Side chain choices for a minibinder against an Oceanithermus cupin

The binder covers a patch of beta strands and neighbouring loops on the Cupin 2 conserved barrel domain protein from Oceanithermus. Small, mostly nonpolar side chains on the strands are bordered by arginines and several acidic residues. The binder is 80 residues long and lays two helices over this surface. All structures and effects here are computed predictions, and real binding may differ.

Target: MKRKDLEGSPHGELFPGARAAAFGGRQTMLNHVVLDHGVTVPEHSHPEEQITYVLSGRLAFQIEDEVCEVAAGEAVWIPGGATHAVRALEPSVVLDVFSPVRPDLLERFGG

Starting binder: GKEELLKEMRRALEYSRKLLEKFEEKIKNPKTKAEIADFVYDHVKRNAKRAREAGEEEMDEIAEELDRIARVLQRYVEEN

This is the structural model for those sequences.
């Protein structure tokens, strides 16, 4: 059994104004991300499929040619390879789910 | 190269047109609409600058189209 107090773990800087702690299995992982109000994660992509679940707050997501607001209790799907950007419309906490695991994020935040 | 950048800028324009259309259709709350319009505006203006810096005719045309989209978005920002 592998278990981690993810919320209580030290969070490293993912991007200015955003902090993360990660927990990985063999095929999937979680990244717990805390974002300050107004933080904008610019356009990027990765091959790993992503689902983001909003634990608290409210965010704008741009995913390819669509834009939406995602609030607490809601989730959004980002297909593998899809270009996306995010802005925290208020202080926010999210869980990013990836499949397969992202080795770079596990190395940085998986400790 | 030049050919890859042009393909990238054409795609950015296509995405920006669709984003504007879907933004207008899907975002109903006026305050949220202004917030998201500001978010999208920054992206569109950044791409217009990139296209203009390339300095050729088709790139300048793409930048002009992106600026038109940005002006529409700016109106939503200014209304709230």
């Amino acid at each position: 059994m592998k278990r981690k107090d993810l919320e209580g773990s030290p969070h490293g800087e993912l991007f200015p104004g955003a902090r993360a702690a990660a927990f990985g299995g063999r095929q999937t992982m979680l990244n717990h991300v805390v974002l300050d109000h107004g933080v904008t994660v610019p356009e990027h992509s990765h091959p790993e499929e992503q689902i983001t679940y909003v634990l608290s707050g409210r965010l704008a997501f741009q995913i390819e040619d669509e834009v939406c607001e995602v609030a607490a209790g809601e989730a959004v799907w980002i297909p593998g390879g899809a270009t996306h950007a995010v802005r925290a419309l208020e202080p926010s906490v999210v869980l990013d789910v990836f499949s397969p695991v992202r080795p770079d994020l596990l190395e940085r935040f998986g400790g | 190269g030049k050919e890859e950048l042009l393909k990238e800028m054409r795609r950015a324009l296509e995405y920006s047109r669709k984003l504007l259309e879907k933004f207008e259709e899907k975002i109903k709350n006026p305050k949220t609409k202004a917030e998201i319009a500001d978010f999208v505006y920054d992206h569109v203006k950044r791409n217009a600058k990139r296209a203009r810096e390339a300095g050729e005719e088709e790139m300048d045309e793409i930048a002009e189209e992106l600026d038109r989209i940005a002006r529409v978005l700016q109106r939503y920002v200014e209304e709230n």

Binder helix 1 runs along target E64, D65 and E66, while helix 2 crosses the strands. Each mutant is made from and compared with the working design, initially this starting binder.

The first mutant combines L to F at position 19 with F to I at position 39, and it ranks far worse. On helix 1, L19 lies against target Q62 and D65 through V67. On helix 2, F39 covers strand residues including target T40, A60, A85 and R87. The mutant cannot be placed reliably, and this pairing does not separate the two effects.

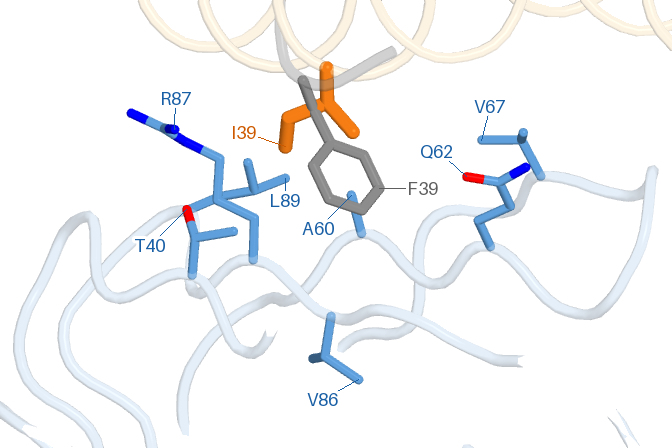
F to I at position 39, with the old side chain gray, the new one orange and target residues, including A60, Q62 and R87, blue. Dashes in these pictures mark polar contacts in a single prediction; the text counts only contacts that most of the models share.

With F to Y at position 39 alone, predicted binding is much weaker. No dependable complex emerges, but the added hydroxyl may be hard to accommodate where the phenyl ring meets the target strands, since burying a polar group without a partner is costly.

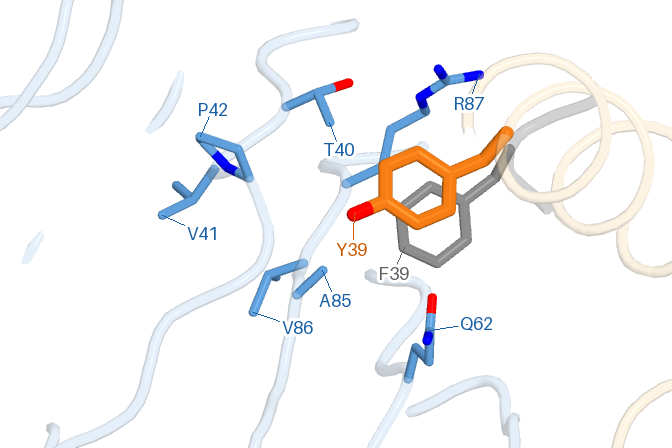
F to Y at position 39, overlaid on the earlier pose near target T40, Q62, A85 and R87.

Y to F at position 15 is predicted to be tolerated, ranking about level. This helix 1 ring shifts from target E64 to D65, while binder K22 stops packing against that aspartate and binder V40 picks up target V67. The hydroxyl seems dispensable, but the working design keeps Y15.

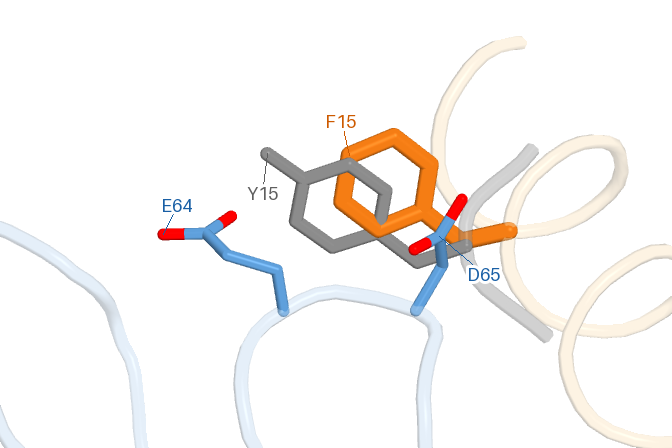
Y to F at position 15, beside target E64 and D65.

By itself, L to F at position 19 ranks far worse. The leucine's fit against target Q62 and the acidic loop gives way to an uncertain placement, perhaps because a rigid ring is too bulky there. This substitution could account for the first mutant's result without any help from I39.

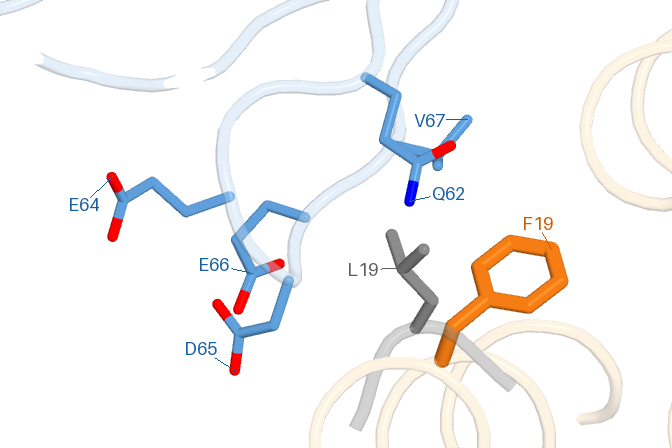
L to F at position 19, with target Q62 and E64 through V67.

V to I at position 44 leaves predicted binding essentially unchanged and is not kept. Neither side chain at this helix 2 site touches the target consistently, so the extra carbon probably has little to act on.

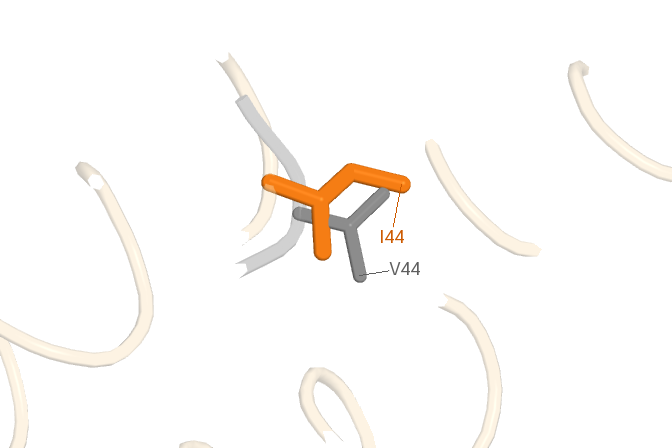
V to I at position 44, with no target residue near enough to draw.

E to M at position 35 is predicted to be very damaging. The glutamate on helix 2 forms a salt bridge with target R58, which neutral methionine cannot replace. Losing that pair may be why the binder has no clear docking position.

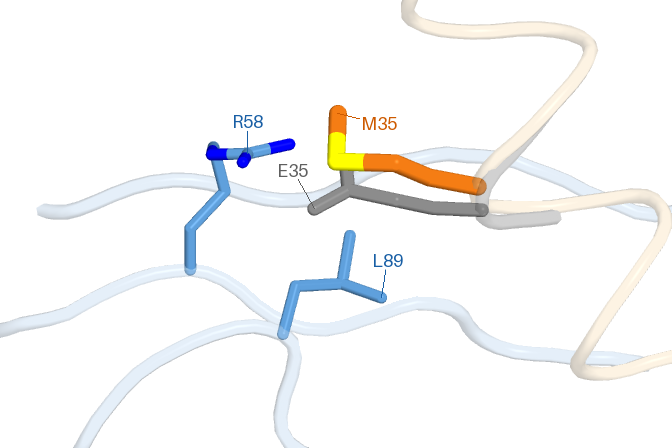
E to M at position 35, near target R58 and L89.

Changing D to W at position 42 gives about the same ranking. This helix 2 site exchanges a salt bridge with target R87 for packing against target T40 and P42. Neighbouring binder residues gain some contact, while others lose it, including K26 with target E66. The gains and losses plausibly cancel, and D42 stays.

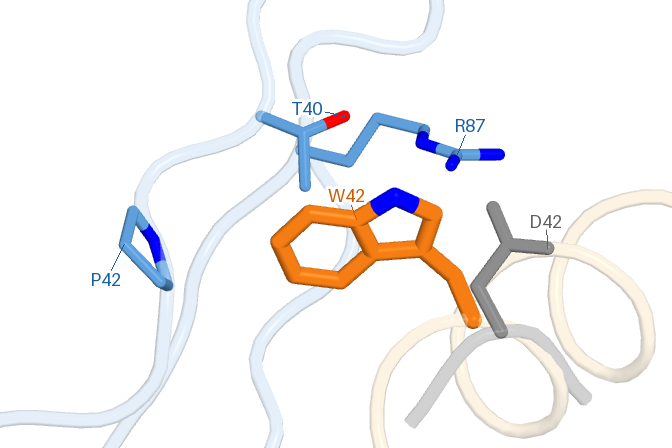
D to W at position 42, with target T40, P42 and R87.

Predicted binding is far weaker with D to Y at position 38. One helical turn from binder D42, this aspartate also pairs with target R87, and the tyrosine mutant has no trustworthy bound arrangement. Either this salt bridge matters more than its neighbour or the ring fits poorly here.

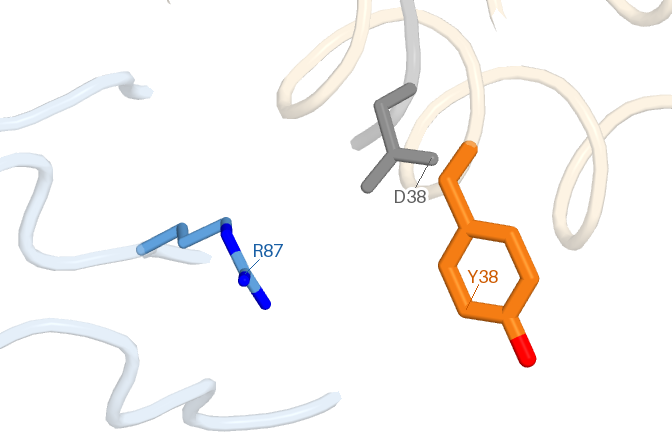
D to Y at position 38, beside target R87.

V to L at position 40 ranks better. The valine on helix 2 only grazes target V67, whereas the longer leucine settles against it. Binder F23 loses its contact with that same residue, but the new hydrophobic packing appears to outweigh this. L40 enters the working design.

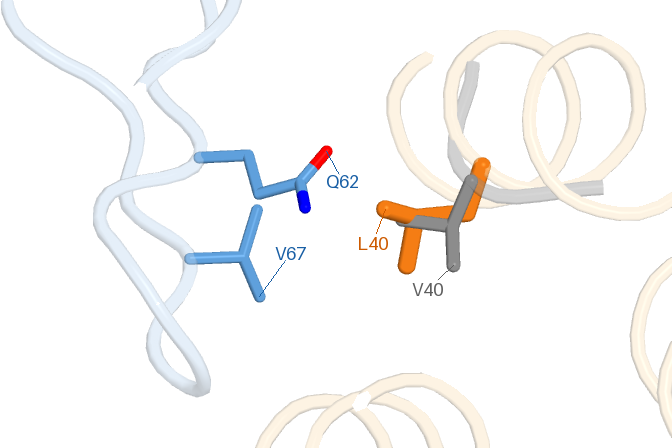
V to L at position 40, with target Q62 and V67.

Pairing K to H at position 18 with F to R at position 39 is predicted to be severely damaging. K18 on helix 1 rests against target D65, and F39 on the strands, but the mutant's contacts are unresolved. A positive charge near target R58 and R87 is a plausible problem, although neither substitution is isolated.

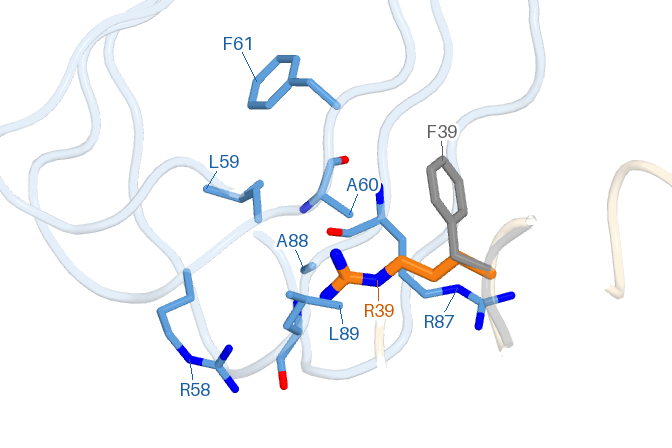
F to R at position 39, superimposed on the earlier pose near target R58, A60 and R87.

The mutant with L to Y at position 19 and D to N at position 38 ranks much worse. It puts a large ring where leucine meets target Q62, D65 and E66, and removes a charge facing target R87. Either could be responsible, and there is no credible complex to distinguish them.

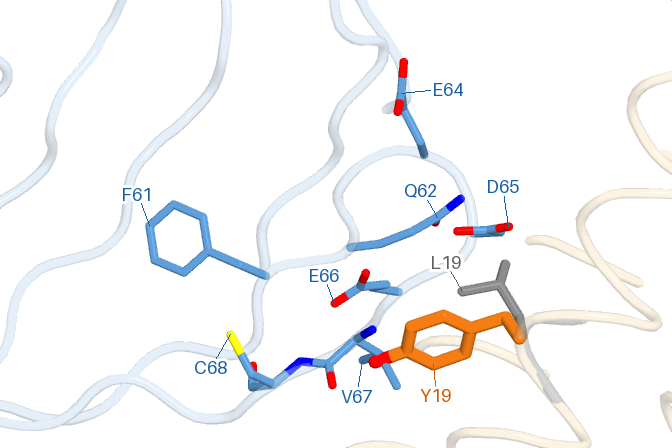
L to Y at position 19, overlaid on the earlier pose beside target Q62, D65, E66 and V67.

Together, Y to F at position 15 and F to L at position 39 make predicted binding much weaker. The original residues touch the target's acidic loop and strands respectively, and the new ones cannot be located with confidence. Suspicion falls on L39, because F15 is tolerated in the starting binder.

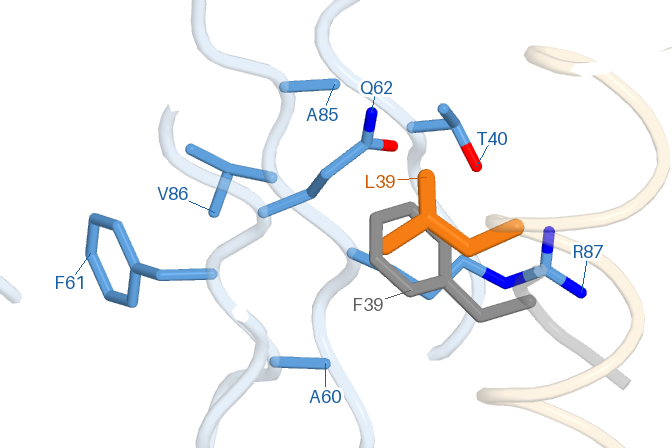
F to L at position 39, among target T40, A60, Q62, A85 and R87.

H to L at position 43 makes predicted binding much stronger. The histidine on helix 2 leans on target E43, while leucine packs against target Q62 and A85. Binder N47 now hydrogen bonds to target E43. A nonpolar side chain probably suits the strand surface better, leaving the glutamate to a polar partner. L43 is carried forward with L40.

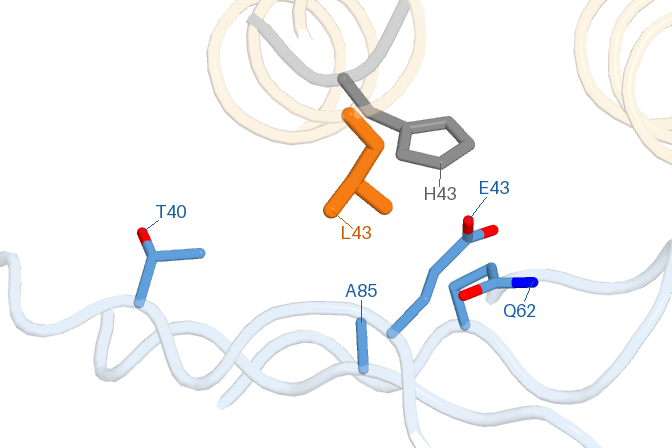
H to L at position 43, with target T40, E43, Q62 and A85.

On this background, F to L at position 39 alone ranks far worse. Leucine only skims target T40, A60, A85 and R87, all of which phenylalanine packs against. New polar contacts elsewhere, such as a salt bridge from binder K18 to target D65, do not compensate. The smaller side chain seems to leave the site underfilled.

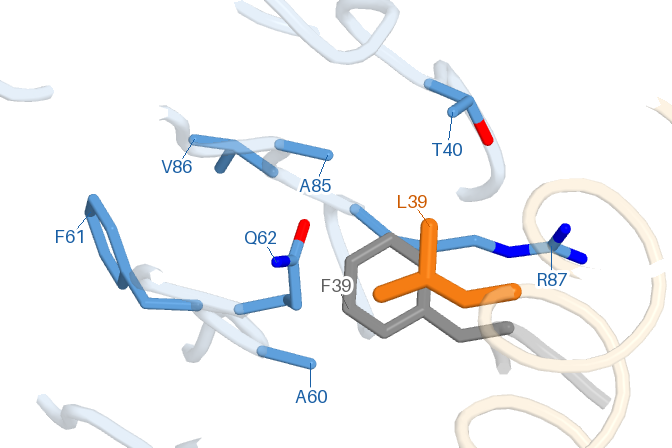
F to L at position 39, facing target T40, A60, A85 and R87.

F to W at position 39 is predicted to be highly damaging. Tryptophan still covers the strands, trading target T40 for F61, but binder K22 loses its salt bridges to target D65 and E66. Other contacts appear, including binder I27 with target C68, suggesting that the larger ring shifts how the helices sit.

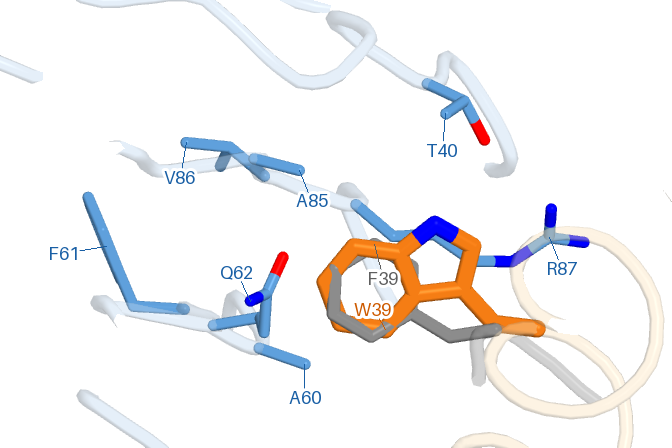
F to W at position 39, with target T40, A60, F61, Q62 and R87.

Combining K to H at position 22 with F to V at position 39 gives much weaker predicted binding. K22 on helix 1 pairs with target D65 and E66, which a mostly neutral histidine would do poorly, and valine offers the strands even less bulk than leucine. With no reliable placement, the share of each is unknown.

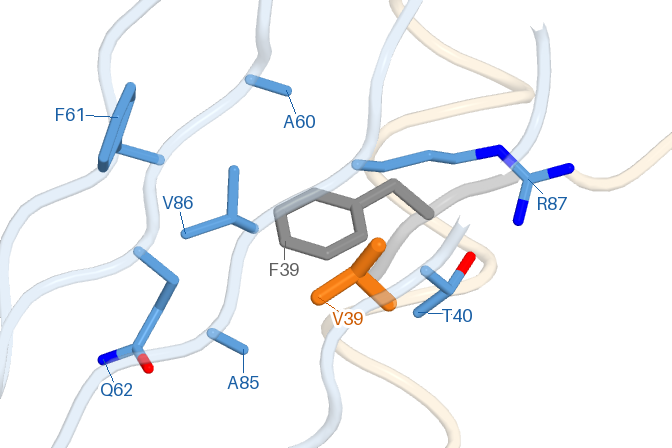
F to V at position 39, near target A60, Q62, A85 and R87.

Y to R at position 15 with K to N at position 22 is predicted to be advantageous. R15 retains the tyrosine's contacts with target E64 and D65, reaches target T83 and forms a salt bridge with target E43. N22 gives up the lysine's salt bridges but stays against target E66 and hydrogen bonds to the backbone of target V67. Either or both may supply the gain, and both join the working design.

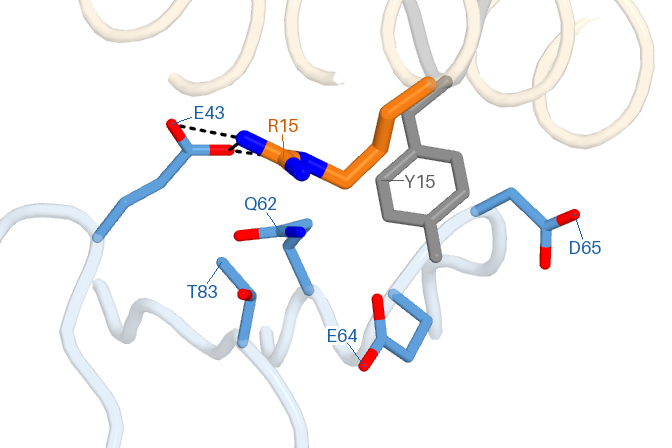
Y to R at position 15, with target E43, E64, D65 and T83.

The ranking hardly moves with K to H at position 18 plus L to I at position 43. H18 stays against target D65 and adds a hydrogen bond to it. I43 keeps target Q62 and A85 and also touches target E43, while binder I36 loses target A60. The pair appears to be an even trade and is not kept.

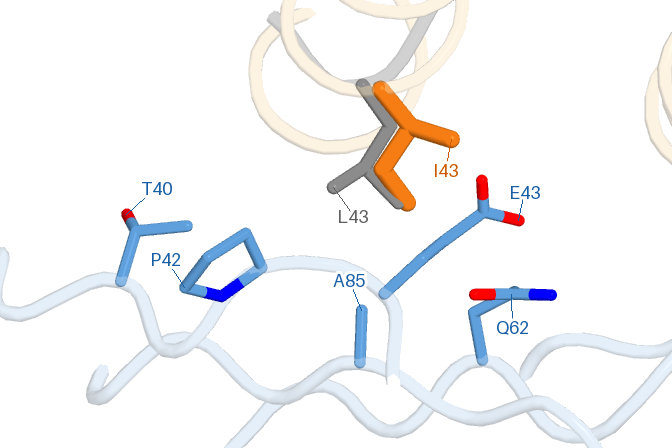
L to I at position 43, beside target E43, Q62 and A85.

The best design overall carries R15, N22, L40 and L43. It ranks far better than the starting binder, and its interface is confidently predicted.

Final binder: GKEELLKEMRRALERSRKLLENFEEKIKNPKTKAEIADFLYDLVKRNAKRAREAGEEEMDEIAEELDRIARVLQRYVEEN

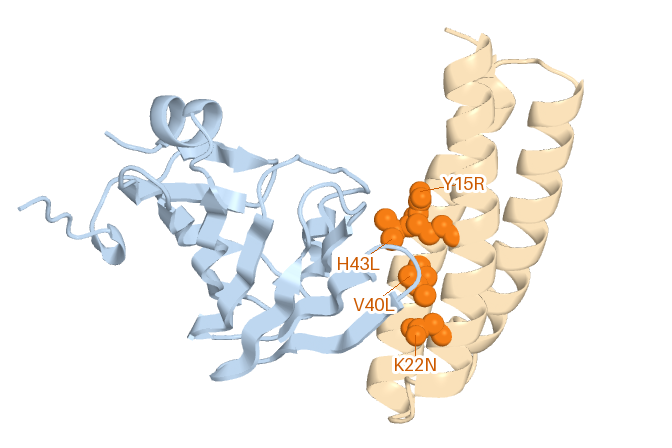
The whole final complex, with the target pale blue, the binder pale orange and side chains that differ from the start as orange spheres.

For this target, the predictions favor a nonpolar centre on binder helix 2: phenylalanine at 39 over the strands, leucine at 40 reaching target V67, and an aliphatic residue at 43 against target Q62 and A85. Beside it, they favor acidic residues at binder positions 35 and 38, facing target R58 and R87. On helix 1, they favor leucine at 19, along with the combination of arginine at 15 and asparagine at 22 around the target's acidic loops. Binder positions 42 and 44 show some latitude. The changes to avoid are an aromatic ring at 19, large uncharged residues at 35 or 38, and replacing F39, where even tyrosine, leucine and tryptophan are each predicted to weaken binding greatly.